Q: How does a binder grip helices where greasy side chains lie among charged ones? That is the problem posed by this site on a DUF86 domain-containing protein from Eubacteriales.

The target is: MILNIDYDKVRNKLLFIQENLKKLEELRNFTKEEFLNDFRNVDSAKYLLQTSIEAMLDIANHIIARNRWGKVESNRDSFEILHQNRIIDKNDIETYFLMAKFRNRIVHMYIEVDNETIYNVLQNNLKDIKRFVDTISMNI

The starting nanobody, numbered sequentially rather than by an antibody scheme, is: QLQLVESGGGLVQAGGSLRLSCTASGSVFYEGWFRQGPGKEREFVAYIFILTGSTYYADSVKGRFTISRDNAKNTLYLQMNSLKSEDTAVYYCAAKSLTERRPNVWGKGTRVTVSS

A: It has to cover nonpolar target residues such as L14, M138 and I140 while accommodating the charges of R11 and D134. All structures and binding effects here are computed, not measured, and may be mistaken.

Q: In the first trial, is the Y47F and T99D variant a poorer binder than the start?

A: No, it is predicted to be better. Binder position 47 loses its contact with target M138, but D99 makes a backbone hydrogen bond to target R11, which threonine only grazed. Binder L98 gains one to target Y7. These bonds, and perhaps an acid near arginine, may outweigh the loss, though neither mutation is tested alone. Both carry forward.

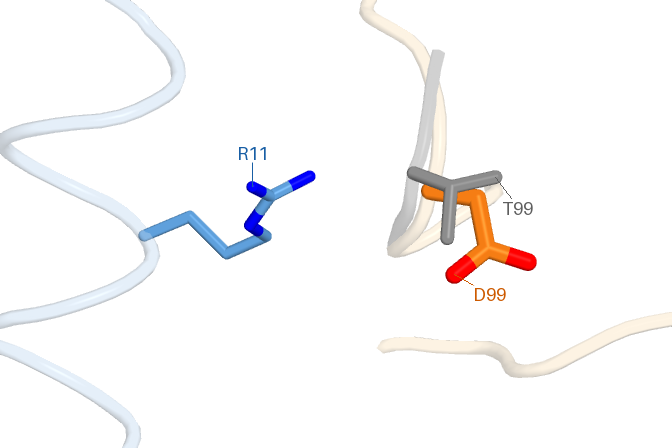
T99D beside target R11, with the old side chain gray, the new one orange and the target blue. Only one of the repeated predictions is pictured each time, with dashes for its possible hydrogen bonds; some don't hold up in repeat predictions, and the text doesn't count them.

Q: Is the effect of F29E, T52S and L98F on affinity positive, negative or null?

A: Strongly negative in the prediction, with no reliable binding arrangement. Binder F29 had rested against target Y7, R11, L14, S137 and I140, a largely nonpolar patch where burying glutamate could be costly. The binder also loses a methyl at 52 and gains bulk at 98, so the blame is unresolved.

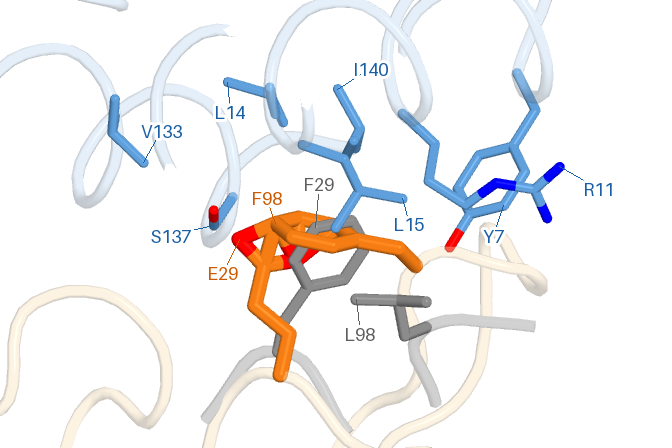
F29E and L98F overlaid on the earlier pose, near target Y7, R11, L14 and L15.

Q: Could S97T with R101Y weaken the interaction?

A: Yes, it is expected to weaken it greatly, leaving the binder's placement uncertain. Binder R101 had hydrogen-bonded to the backbone of target L3 and I140 while lying against I5, Y7 and I140. Tyrosine probably cannot replace arginine's several donors, and branching at binder 97 might disturb its backbone bond to target Y7.

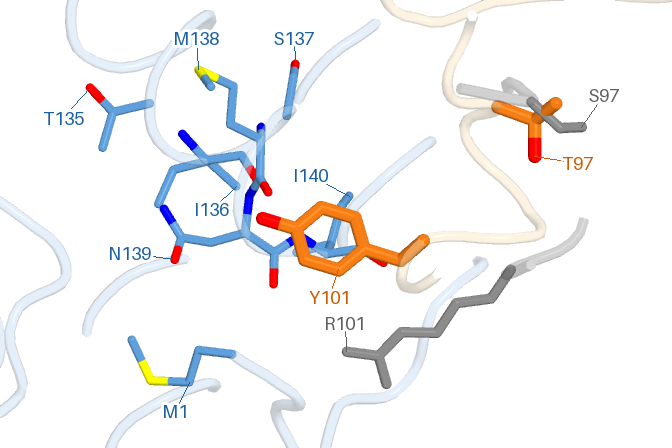
R101Y and S97T overlaid on the earlier pose, near target M138, N139 and I140.

Q: If we swap in F29L and E31M, does the binder hold on any differently?

A: Yes, it is modelled to hold on better, and both mutations stay. Binder L29 touches only target I140, a smaller footprint than phenylalanine's, and position 31 has no lasting target contact before or after. The contacts do not explain this gain.

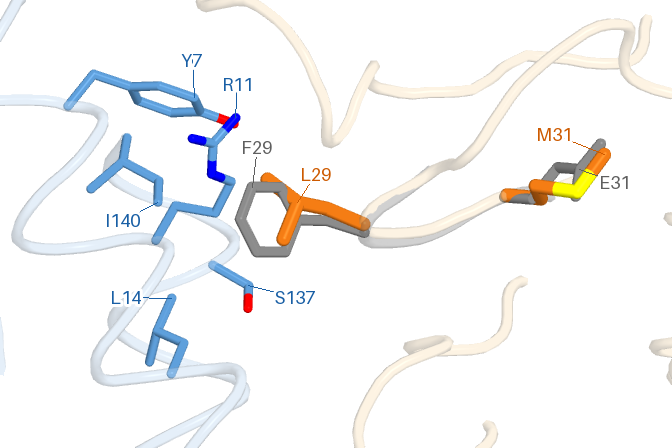
F29L and E31M with target Y7, R11, L14, S137 and I140.

Q: Does the L51K and L98Q variant bind less well than the best design so far?

A: Yes, far less well by prediction, and it cannot be placed dependably. Binder L51 had covered target L14, Q18 and V133, while binder L98 lay against target R11 and L15. Trading both leucines for charged or polar groups plausibly sacrifices hydrophobic burial.

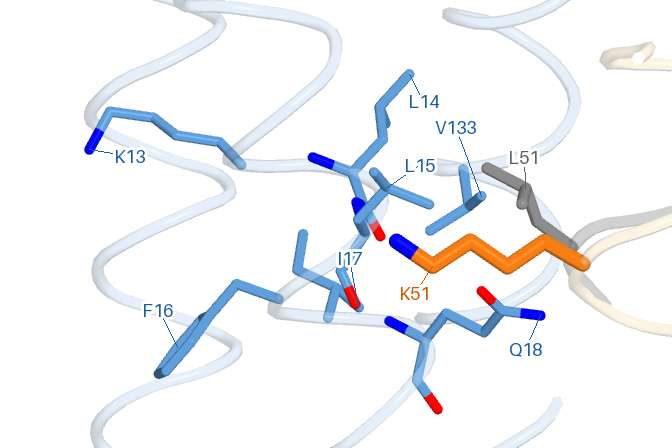
L51K overlaid on the earlier pose, near target L14, Q18 and V133.

Q: Following S97A and R101S, how does binding compare with the best design so far?

A: It is computed to be much worse, with no clear pose. Alanine could in principle keep binder 97's backbone bond to target Y7. Serine, however, seems too short to bridge target L3 and I140 as arginine does.

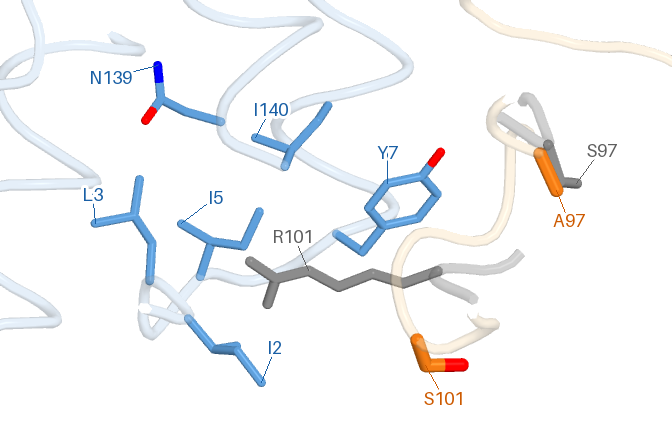
R101S and S97A overlaid on the earlier pose, near target L3, I5, Y7 and I140.

Q: Is the V28T, Y30L and F47Y variant a poorer binder?

A: No, it is a better one in the prediction, and all three carry forward. Restored binder Y47 settles against target M138, which phenylalanine only brushed. Binder L30 keeps tyrosine's contact with that methionine, position 28 still makes no lasting contact, and R101 loses its bond to the backbone of target I140. Fuller cover of the methionine may help, but no single mutation can take credit.

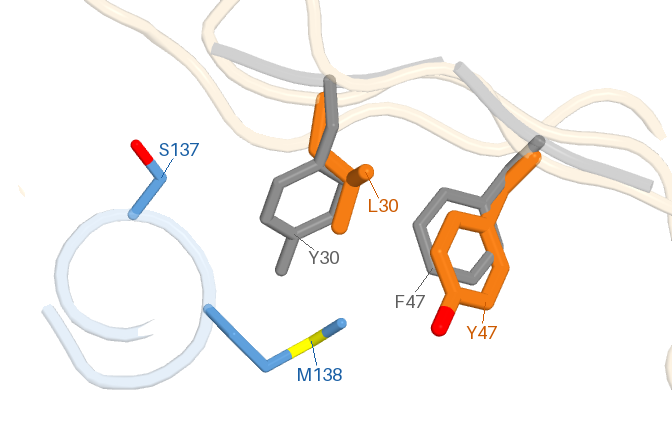
Y30L and F47Y with target S137 and M138.

Q: Is the effect of L51H with D99Y positive, negative or null?

A: Negative, with a large predicted loss. Binder 51 and 99 keep their backbone bonds to target Q18 and R11, respectively, but histidine leaves target L14 and V133 and meets L15 instead. Losing leucine's nonpolar fit may matter, as may removing the acid near target R11.

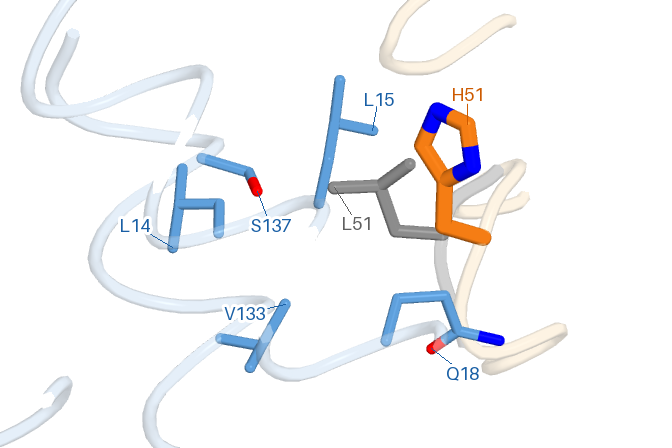
L51H with target L14, L15, Q18 and V133.

Q: Could L29D and R101K weaken the interaction?

A: Yes, severe weakening is expected, and no trustworthy complex emerges. Aspartate puts charge where binder L29 met target S137 and I140. Lysine stays positive but lacks the branched head of binder R101, which in the best design so far bonds to the backbone of target L3 and N139. Either change could be responsible.

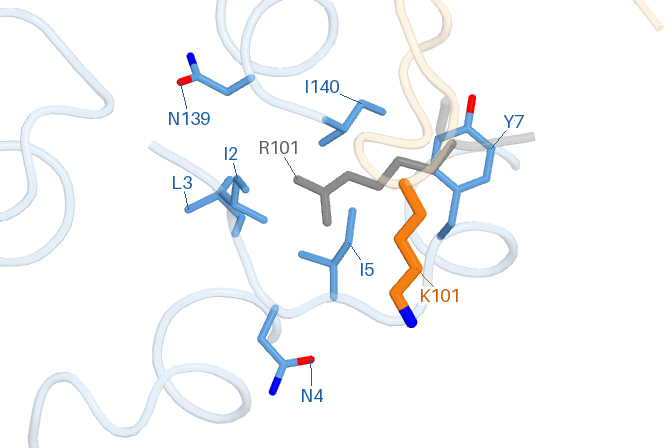
R101K overlaid on the earlier pose, near target L3, Y7, N139 and I140.

Q: With T52D, L98D and E100M, does the binder hold on any differently?

A: Yes, it is predicted to lose much of its hold, with no settled pose. Binder T52 had nestled against target K130, V133 and D134, hydrogen-bonding to D134, which could repel an aspartate. Binder 98 also gives up the leucine covering target L15, whereas binder E100 had only skimmed target Y7.

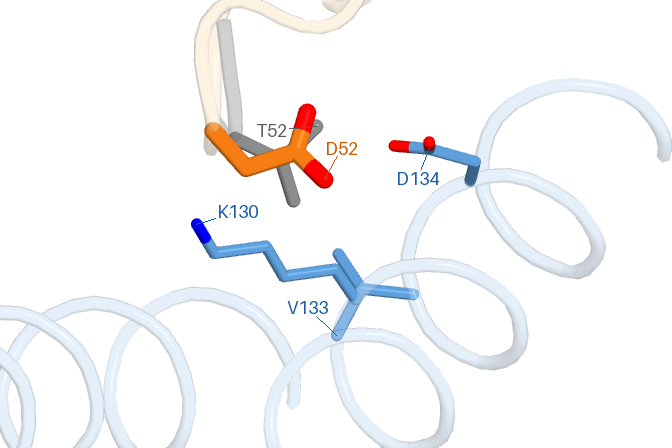
T52D overlaid on the earlier pose, near target K130, V133 and D134.

Q: Does the I50L, T52E and S54I variant bind less well?

A: Yes, far less well as modelled, and its new contacts are uncertain. Binder T52 and S54 had both hydrogen-bonded to target D134. Removing their hydroxyls and adding a like charge seems a likelier cause than altering binder I50, at the fringe of target Q18.

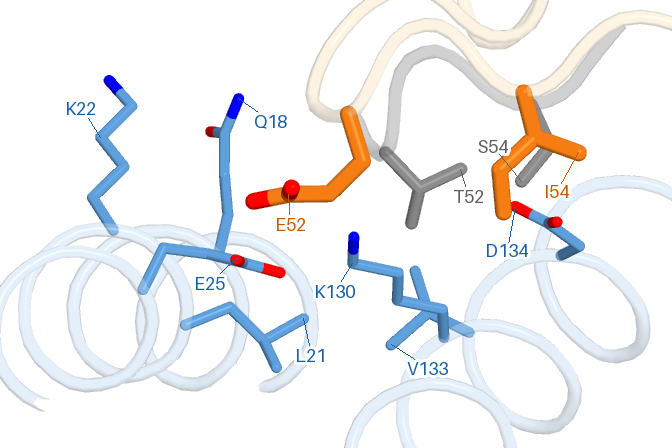
T52E and S54I overlaid on the earlier pose, near target Q18, K130, V133 and D134.

Q: Following T52A and K96T, how does the binder compare?

A: Its computed binding is much worse, with no convincing placement. Alanine cannot make threonine's side-chain bond to target D134, and threonine at binder 96 probably cannot reach the backbone of target I140 as lysine does. This trial cannot separate the two effects.

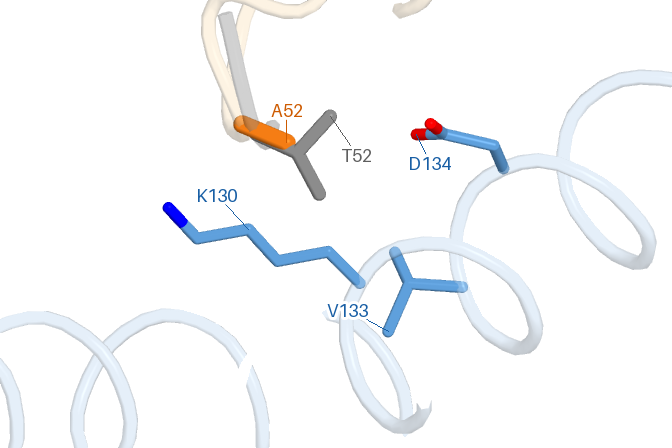
T52A overlaid on the earlier pose, near target K130, V133 and D134.

Q: Is the S54H and E100I variant a poorer binder?

A: Yes, it is predicted to be far poorer, its pose unresolved. Histidine may be too bulky where binder S54 bonds to target D134. Binder E100 hardly meets target Y7, but replacing it could still alter the loop's shape or charge balance.

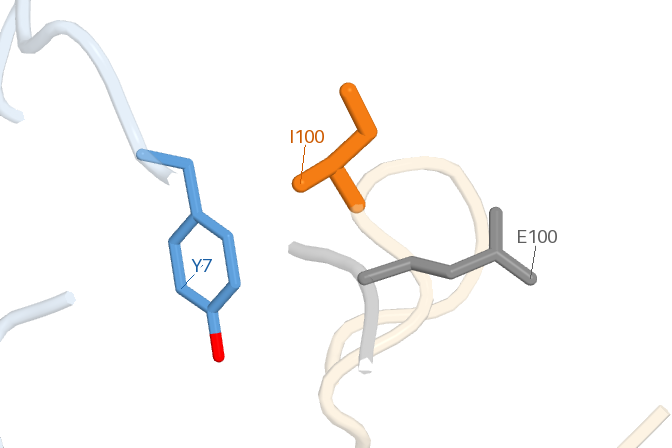
E100I overlaid on the earlier pose, near target Y7.

Q: Are L30D, L98F and R101N together positive, negative or null for affinity?

A: Sharply negative in the calculation, which yields no dependable arrangement. Aspartate replaces a leucine against target M138, a rigid ring replaces another against target R11 and L15, and asparagine lacks arginine's reach toward the target backbone. Any of these might hurt.

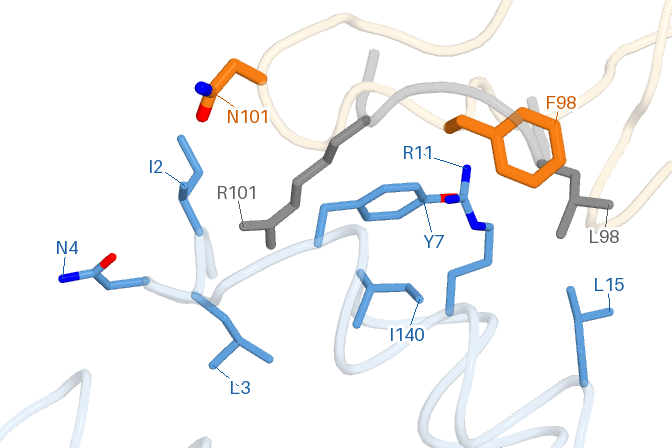
R101N and L98F overlaid on the earlier pose, near target L3, Y7, R11 and L15.

Q: Could F49R with I50Q weaken the interaction?

A: Yes, a large loss is expected, and the binding geometry is doubtful. Binder F49 had lain across target D134, S137 and M138. Arginine might seem a partner for that aspartate, but it probably replaces the ring's nonpolar surface poorly. I50Q may contribute too, despite isoleucine's marginal target contact.

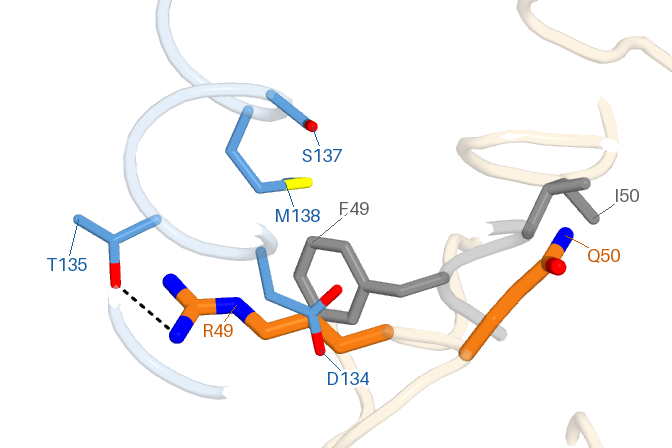
F49R and I50Q with target D134, S137 and M138.

Q: If we swap in L29V and S97I, does the hold change?

A: Yes, the modelled hold is far weaker. Binder V29 keeps target S137 but no longer reaches I140, and binder 97 loses its backbone bond to target Y7. Binder L98 picks up target I140 but loses its Y7 bond and L15 contact, while binder D99 loses its bond to target R11. This suggests the loop shifts, perhaps to accommodate isoleucine.

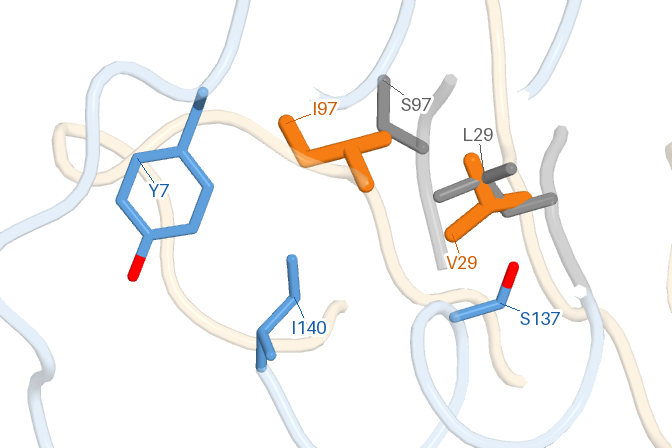
L29V and S97I with target Y7, S137 and I140.

Q: Which design comes out best overall?

A: The one carrying V28T, F29L, Y30L, E31M and T99D. It is predicted to bind far better than the start, with a confidently modelled interface.

Its sequence is: QLQLVESGGGLVQAGGSLRLSCTASGSTLLMGWFRQGPGKEREFVAYIFILTGSTYYADSVKGRFTISRDNAKNTLYLQMNSLKSEDTAVYYCAAKSLDERRPNVWGKGTRVTVSS

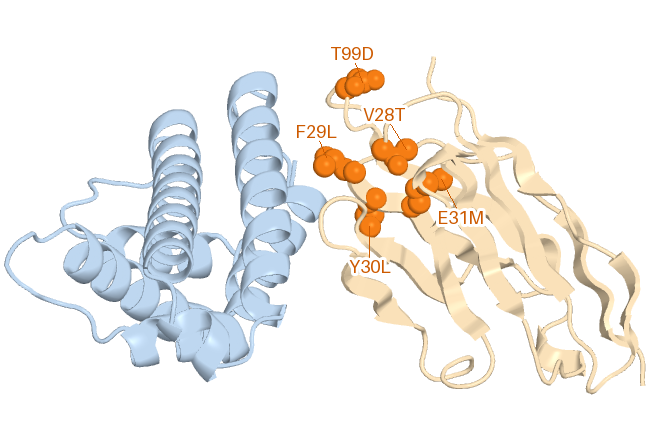
The final complex, with the target pale blue, the binder pale orange and side chains that differ from the start as orange spheres.

Q: What does this target want from a binder?

A: The predictions favor nonpolar cover edged with hydrogen bonds. Binder L30, Y47 and F49 gather around target M138, while leucines at binder 29, 51 and 98 meet target I140, L14 and L15, respectively. Small hydroxyl side chains at binder 52 and 54 suit target D134. Binder K96 and R101 offer long donors to the target backbone, and the backbone of binder S97, L98 and D99 engages target Y7 and R11.

They disfavor acids at binder 29, 30 or 52, polar replacements at 49, 51 or 98, bulk at 54 or 97, and replacing R101, even with lysine. Because the mutations always come in groups, each of these preferences remains an inference.